Q: What chemical problem does this site on a Flavobacteriales thioesterase pose for a minibinder?

A: Its helices and strands mix greasy side chains with polar groups and exposed backbone. A binder must cover the greasy parts while compensating any polar group it strips of water. All structures and binding effects here are computed estimates, which only experiments could confirm.

Q: The target sequence is MFTKEFDIRWSDLDANRHLANSAFINFMSHTRMAYLIENGFGQKEMAKYNIGPVIFYEHIFYFREVLQGKPIKVSFEVGGVSEDGSLFKFVHNFYDSNGKNLATCDMLGCWMDLKERKMTTFPKELNHVLENAPKSADFKILTKEDTRAFGKLPKDLD

The starting binder, our current lead, is SDEELADFLRRAKAAIAEVADPDQRAYLLNLAEALIEFAKENDGGVFSITFPFEDKAGDQHVLNLTLTAPPRDDN

Predicted structure:
């Protein structure tokens, strides 16, 4: 399992002294980048290959209150890839010091070619990056249907 | 709309200016510009980019930019 540990600081809390929603996003983003860097696909490599990730949605489920105290651990897991590697689902699980699952987040996205400005297949020489990541329990091969089933469009107030 | 896309780019440039590493700034700007063109080709939708960065004072942050691209006017 790939995890990063975070101390919870006063500035990470909301008015009720629970971990703020923005802190969850920050911890996930740092954990994800740490995995990618350690596996040879950090931002320098993304720039070299001229590709970048685009996120379509994130679903966060809060199971338990997160209070200031002992550190928490945040995982990086792969919940899915498409056959050509263009689509991905990443999963982050939050754990307390006793291993209790505090929250989970899944996010669906794709890789974009920054020159062609379109969805692109993932470079085959980098297949190990996502293949070596721990898989979530609900891992599946993604298809285009997965992008439509979870999408929401804005509906402006009259 | 074109105004929403222009506003996205203005906000993106302002946030990216806080990034200490000039190579990261160039990459993120290219990514933000690419996202505008990507959104035009997908008949509207909601798209986000999220990247951790270090500011010029050495503090750690996360850049989050979201673009909503409504259907084209000629629909």
């Amino acid at each position: 399992m790939f995890t990063k540990e975070f101390d919870i600081r006063w500035s990470d809390l909301d008015a009720n002294r629970h971990l703020a929603n923005s802190a969850f996003i920050n911890f996930m983003s740092h954990t994800r980048m740490a995995y990618l860097i350690e596996n040879g696909f950090g931002q320098k490599e993304m720039a070299k290959y001229n590709i970048g990730p685009v996120i379509f949605y994130e679903h966060i489920f809060y199971f338990r209150e997160v209070l200031q105290g002992k550190p928490i651990k945040v995982s990086f897991e792969v919940g899915g890839v498409s056959e050509d590697g263009s689509l991905f689902k990443f999963v982050h699980n939050f754990y307390d010091s006793n291993g209790k699952n505090l929250a989970t987040c899944d996010m669906l996205g794709c890789w974009m070619d920054l020159k062609e400005r379109k969805m692109t297949t993932f470079p085959k020489e980098l297949n190990h990056v996502l293949e070596n990541a721990p898989k979530s329990a609900d891992f599946k091969i993604l298809t285009k249907e997965d992008t439509r089933a979870f999408g929401k469009l804005p509906k402006d107030l009259d | 709309s074109d105004e929403e896309l222009a506003d996205f780019l203005r906000r993106a440039k302002a946030a990216i200016a806080e990034v200490a590493d000039p190579d990261q700034r160039a990459y993120l700007l290219n990514l933000a510009e690419a996202l505008i063109e990507f959104a035009k080709e997908n008949d509207g939708g909601v798209f986000s980019i999220t990247f951790p960065f270090e500011d010029k004072a050495g503090d750690q942050h996360v850049l989050n930019l979201t673009l909503t691209a409504p259907p084209r006017d000629d629909n």

The first replacement is Gln60Asn, on the binder's second strand, where glutamine grazes target His30. What happens?

A: Predicted binding is essentially unchanged. The shorter amide grazes His30 too, so the current lead stays.

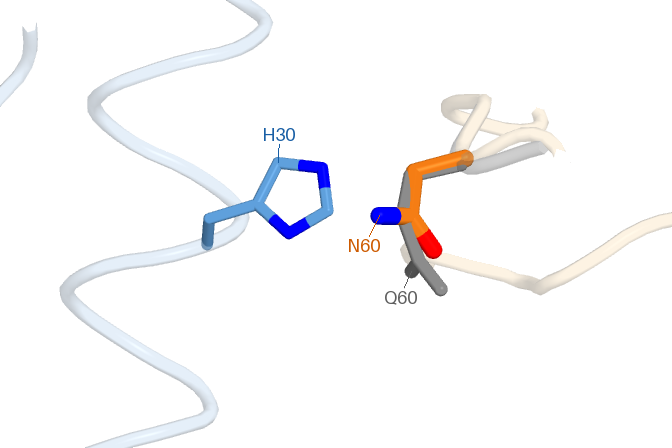
Gln60Asn beside target His30, with the old side chain gray, the new one orange and target residues blue. Here and below, any dashes link polar atoms that lie close in one sampled model; a bond that most other predictions lack is treated as absent in the text.

Q: What about Gln60Lys at that same light contact?

A: Again the prediction holds level. Lysine packs against target His30, and binder His61 gains a backbone hydrogen bond to that residue, but these contacts bring no clear advantage. Gln60 stays.

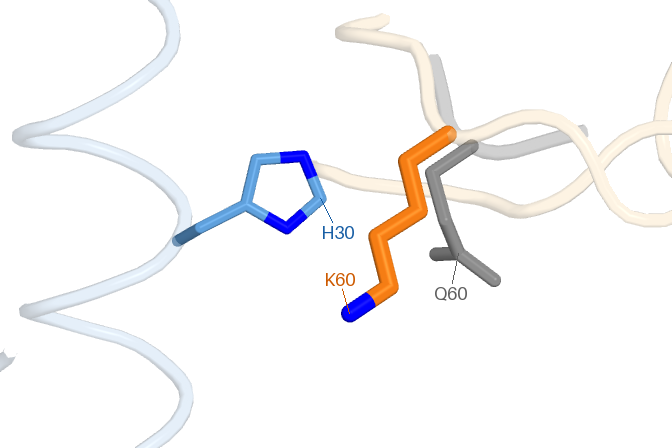
Gln60Lys beside target His30.

Q: Tyr27, in the binder's second helix, rests against target Gln43, Met46, Ala47 and Leu114 and hydrogen-bonds to the Ile51 backbone. How does Tyr27Trp fare?

A: It is predicted to diminish binding and is dropped. Tryptophan keeps those contacts and adds target Pro53, but binder Phe51 loses Gln43 and Met46, and binder Phe38 loses Cys110. The larger ring may crowd its neighbors out of place.

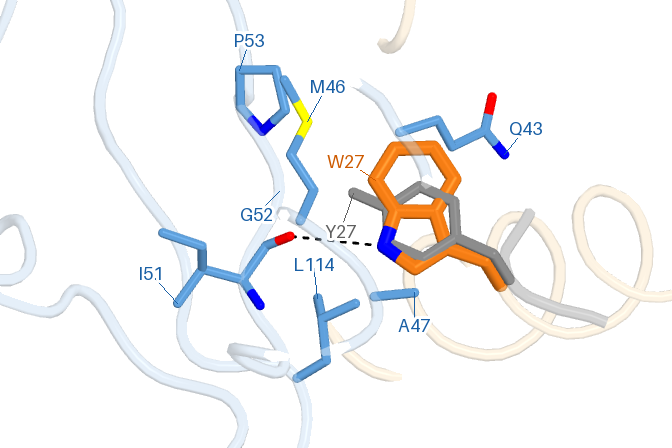
Tyr27Trp among target Gln43, Met46, Ala47, Ile51, Pro53 and Leu114.

Q: The next step pairs Ile49Leu and Pro52Val on the binder's first strand. Ile49 has no steady target contact, while Pro52 lies against target His30 and Met33. The result?

A: Together they are predicted to diminish binding, so neither is kept. Leu49 brushes target Pro53. Val52 retains His30 and gains a backbone hydrogen bond to Gln43, but both it and binder Phe51 lose Met33. Uncovering that methionine may be costly, though neither replacement can be blamed alone.

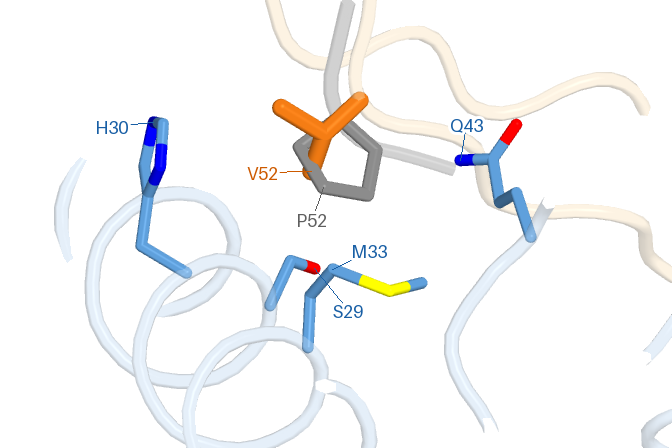
Pro52Val near target Ser29, His30, Met33 and Gln43.

Q: Binder Ser48, on the same strand, forms a backbone-to-backbone hydrogen bond with target Ile55. What does Ser48Thr do?

A: It is predicted to boost binding and enters the current lead. The backbone bond persists, while binder Gln24 loses its hydrogen bond to target Gln43 and binder Phe51 its packing there. The contacts don't explain the gain; perhaps threonine, whose branched side chain favors strands, steadies the pairing.

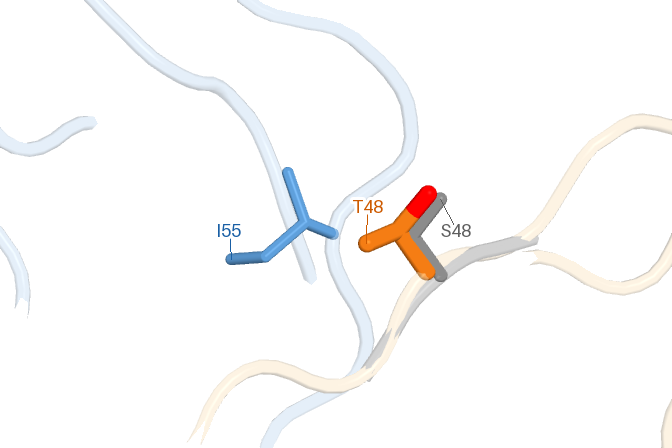
Ser48Thr beside target Ile55.

Q: And Asp55Thr, at a first-strand binder position with no steady target contact?

A: Predicted binding hardly moves. Threonine finds no steady partner either, so Asp55 stays.

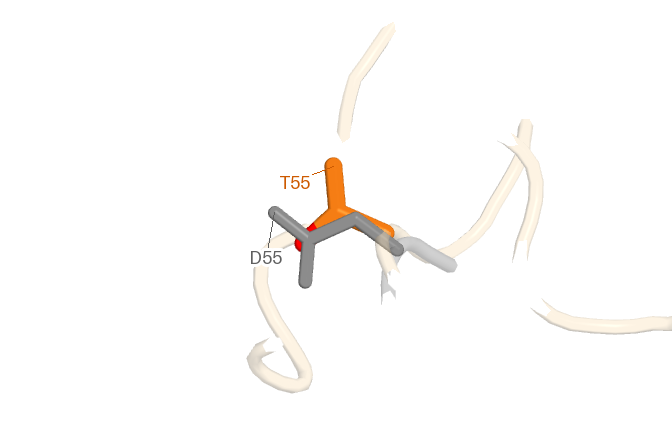
Asp55Thr, with no target residue close enough to draw.

Q: Leu35, in the binder's second helix, sits against target Val54 and Met112. What follows from Leu35Lys?

A: This is predicted to diminish binding sharply, and leucine stays. The complex cannot be modelled with confidence, so the new contacts are unknown. Burying a charge against greasy side chains is the likely penalty.

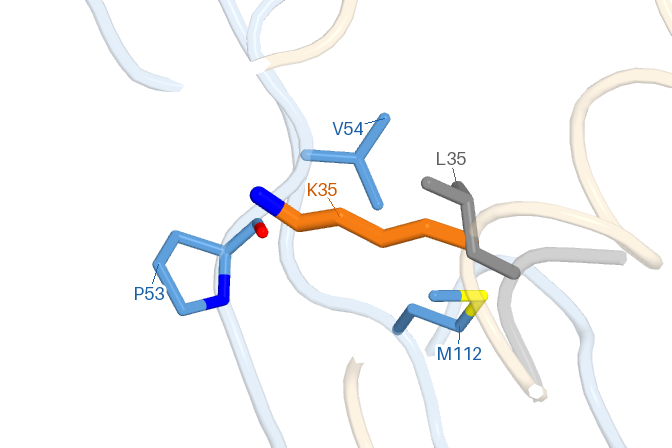
Leu35Lys near target Pro53, Val54 and Met112.

Q: Gly45, on the binder's first strand, just brushes target Leu153. What about Gly45Met?

A: The replacement is predicted to diminish binding and is discarded. Methionine reaches target Phe56, while binder Phe38 loses contact with Arg117. Possibly the backbone here needs glycine's flexibility, or the added bulk shifts the fit.

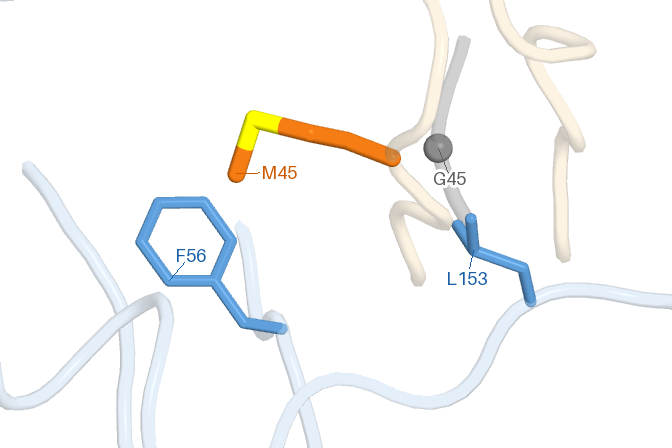
Gly45Met near target Phe56 and Leu153.

Q: Now take Glu37Met with Phe47Val. The binder's helical Glu37 leans on target Arg117, and its strand residue Phe47 covers target Val54 and Phe56. How do they do?

A: The pair is predicted to diminish binding greatly, leaving the current lead in place. Both new residues keep the same partners, though binder Phe38 loses Arg117. Valine offers less surface than a ring, and methionine removes a negative charge near arginine; either could matter.

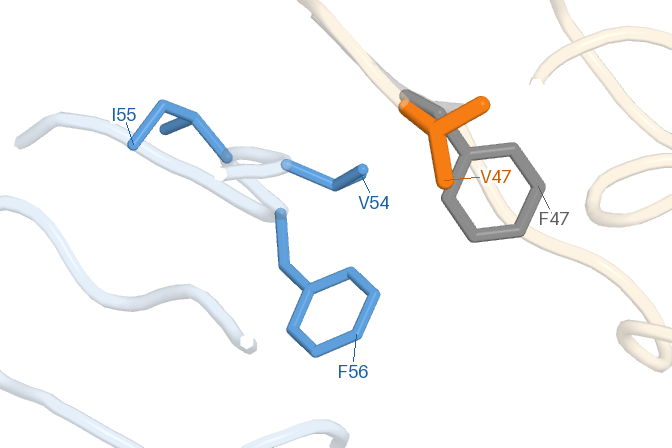
Phe47Val against target Val54, Ile55 and Phe56.

Q: What if Glu37Gln alone alters that contact with target Arg117?

A: Binding is predicted to stay about the same, so Glu37 remains. Glutamine still leans on Arg117, and binder Gln24 regains its hydrogen bond to target Gln43. The charge seems dispensable, which casts suspicion on Phe47Val in the previous step, although methionine was never tested alone.

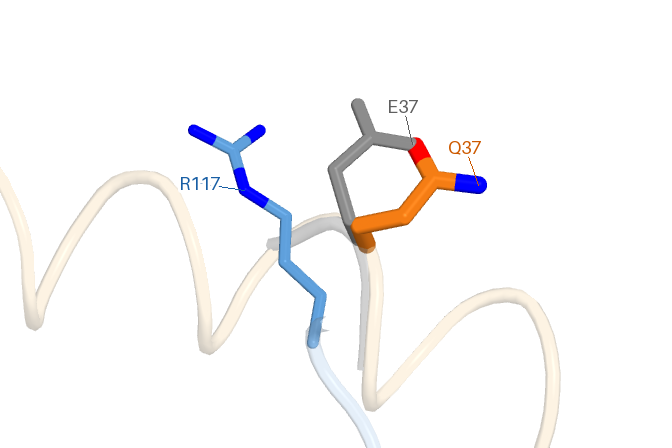
Glu37Gln beside target Arg117.

Q: Back to binder Tyr27, with its ring packing and its hydrogen bond to target Ile51. What does Tyr27Asn give?

A: It is predicted to diminish binding severely and is dropped. Asparagine touches only target Ala47, losing the hydrogen bond and the remaining packing, and new contacts elsewhere don't compensate. With tryptophan also falling short, this pocket seems sized for tyrosine.

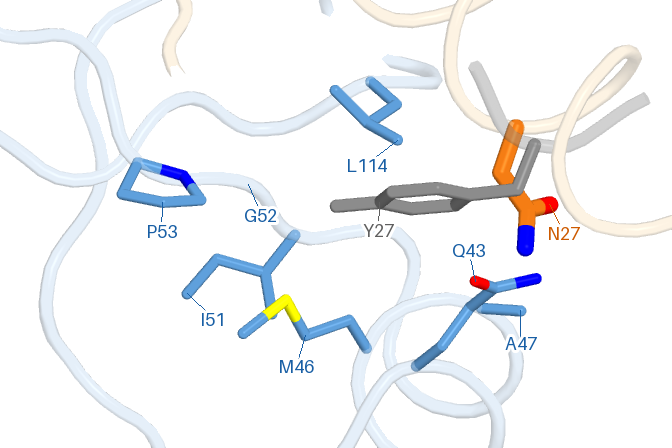
Tyr27Asn among target Gln43, Met46, Ala47, Ile51, Pro53 and Leu114.

Q: Ala34Ile comes with Val46Ser. Binder Ala34 nestles against target Met112, Leu114 and Arg117 from the helix, while Val46 skims target Ile55, Phe56 and Pro154 from the first strand. The outcome?

A: These replacements are predicted to diminish binding, and both are left behind. Ile34 loses Met112, Ser46 loses Pro154, and binder Phe38 slips off target Cys110 and Arg117. Isoleucine may wedge the helix away, or serine may loosen the strand; this step can't separate them.

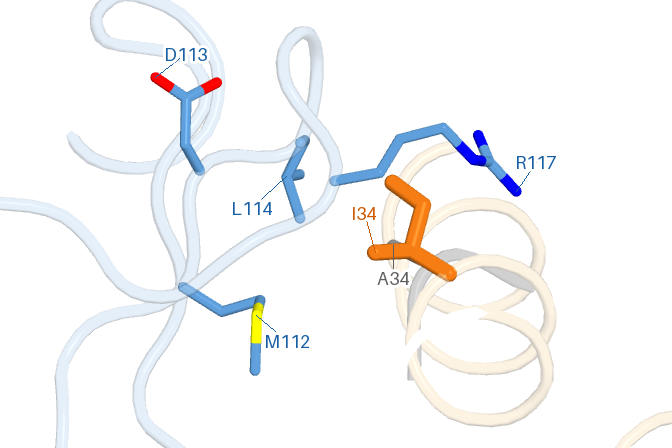
Ala34Ile near target Met112, Asp113, Leu114 and Arg117.

Q: How about Phe47Tyr, at the binder ring covering target Val54 and Phe56?

A: The prediction is about even, and phenylalanine stays. Tyrosine covers the same residues, suggesting that either ring serves and the hydroxyl adds little.

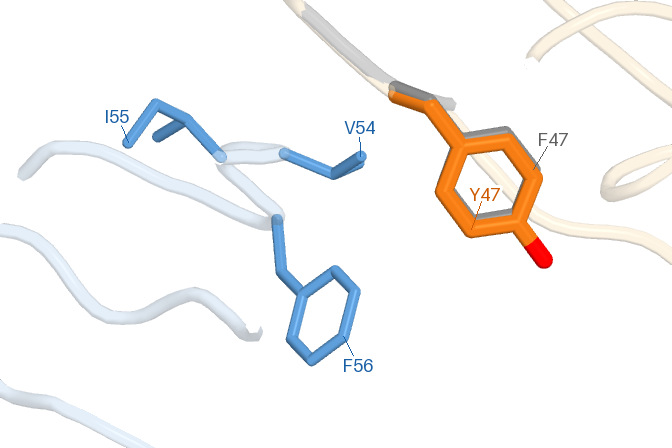
Phe47Tyr against target Val54, Ile55 and Phe56.

Q: His61, on the binder's second strand, lightly touches target His30. What comes of His61Thr?

A: Threonine here is predicted to boost binding and joins Thr48 in the current lead. It only grazes target Asn26 and His30. Elsewhere, binder Gln24 and Phe51 recover their contacts with target Gln43, while binder Val62 loses Ser29. Threonine's preference for strands may again help the binder settle.

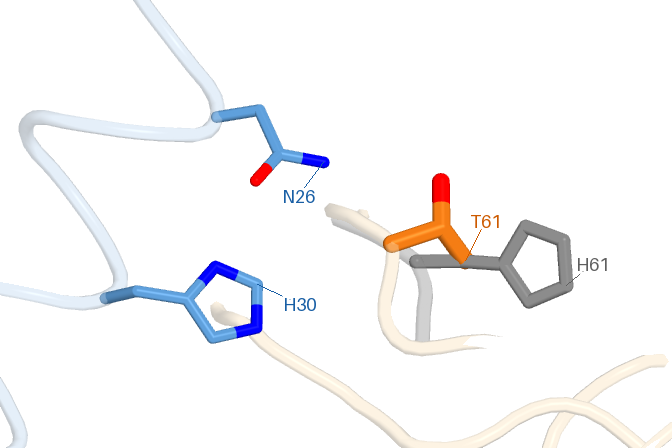
His61Thr near target Asn26 and His30.

Q: Next are Glu33Leu and Val62Thr. Binder Glu33, in the helix, glances off target Arg117; Val62, on the second strand, packs against target Ile25 and Asn26. What is the effect?

A: The combination is predicted to boost binding, and both are carried forward. Leu33 still only glances off Arg117. Thr62 packs against and hydrogen-bonds to target Asn26 and Ser29, with a backbone bond to Asn26 too. Binder Gln60 and Thr61 add backbone bonds to Asn26 and His30, respectively. A hydroxyl on a valine-sized residue plausibly suits this polar patch, though the step doesn't isolate it.

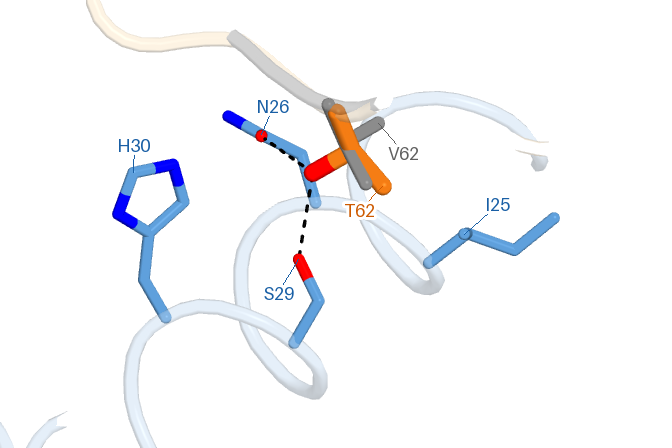
Val62Thr near target Ile25, Asn26, Ser29 and His30.

Q: What about Asp59Arg with Thr62Val? On the binder's second strand, Asp59 has no steady target contact, and Thr62 bonds to target Asn26 and Ser29.

A: This step is predicted to diminish binding, so the current lead stands. Arg59 finds no steady partner. Val62 returns to target Ile25 and Asn26 without the hydrogen bonds, and binder Thr61 loses its bond to His30. That fits a role for the hydroxyl, although the charge reversal could contribute.

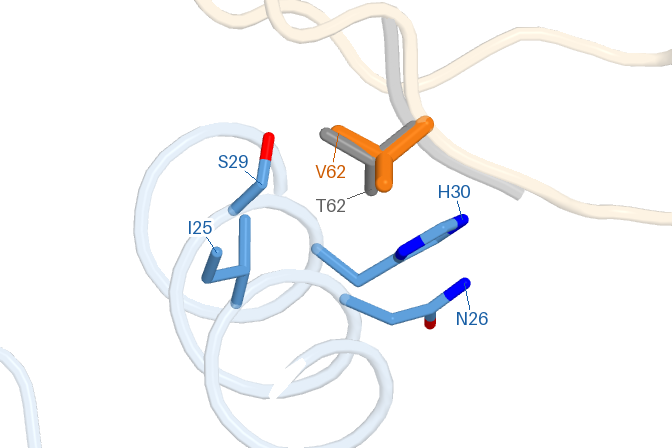
Thr62Val near target Ile25, Asn26, Ser29 and His30.

Q: And Leu33Glu, where the binder's leucine just reaches target Arg117?

A: Predicted binding is much the same, and Leu33 stays. Glutamate touches Arg117 just as lightly. Since undoing this replacement makes little difference, Val62Thr probably supplied the earlier pair's gain.

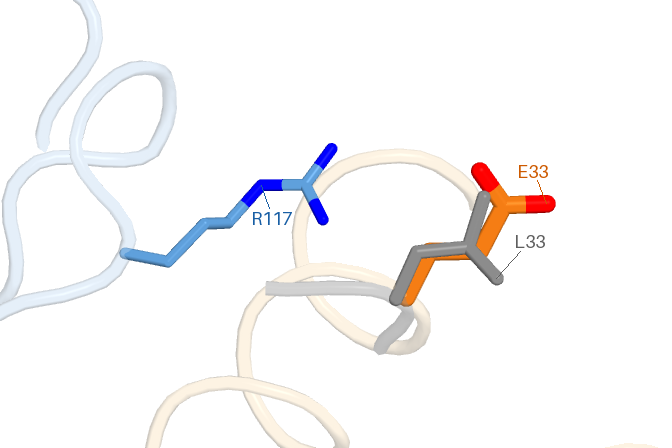
Leu33Glu beside target Arg117.

Q: Which design comes out best overall?

A: The one carrying Glu33Leu, Ser48Thr, His61Thr and Val62Thr. It has a confidently modelled interface and is predicted to boost binding greatly over the start.

Its sequence is SDEELADFLRRAKAAIAEVADPDQRAYLLNLALALIEFAKENDGGVFTITFPFEDKAGDQTTLNLTLTAPPRDDN

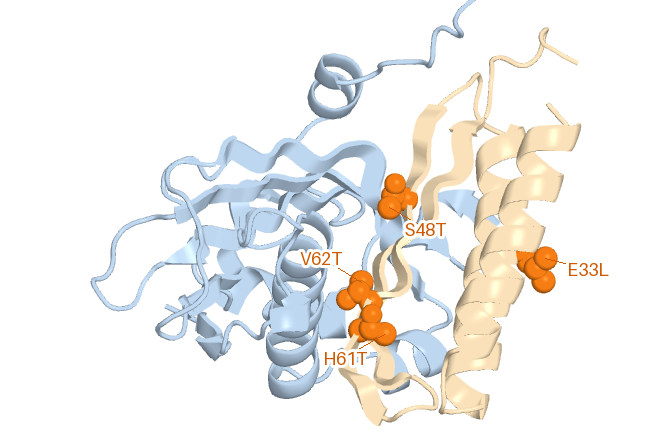
The final complex, with the target pale blue, the binder pale orange and side chains that differ from the start as orange spheres.

Q: So what does this target want from a binder?

A: On the binder's helix, the predictions favor tyrosine at 27, bonded to the target's Ile51 backbone, and greasy Leu35 against target Val54. Ala34 and Phe38 complete that face around target Met112.

On the first strand, they favor an aromatic ring at 47 over target Val54 and Phe56, and threonine at 48 paired with target Ile55, while Phe51 and Pro52 cover target Met33. On the second, they favor threonines at 61 and 62, hydrogen-bonding to the target helix bearing Asn26, Ser29 and His30. Binder positions 33, 37, 55 and 60 tolerate the single replacements tried.

They argue against a charge at 35, a larger or much smaller residue at 27, and bulk at 45. Less certainly, because these came in pairs, they disfavor enlarging Ala34, shrinking Phe47 or replacing Pro52.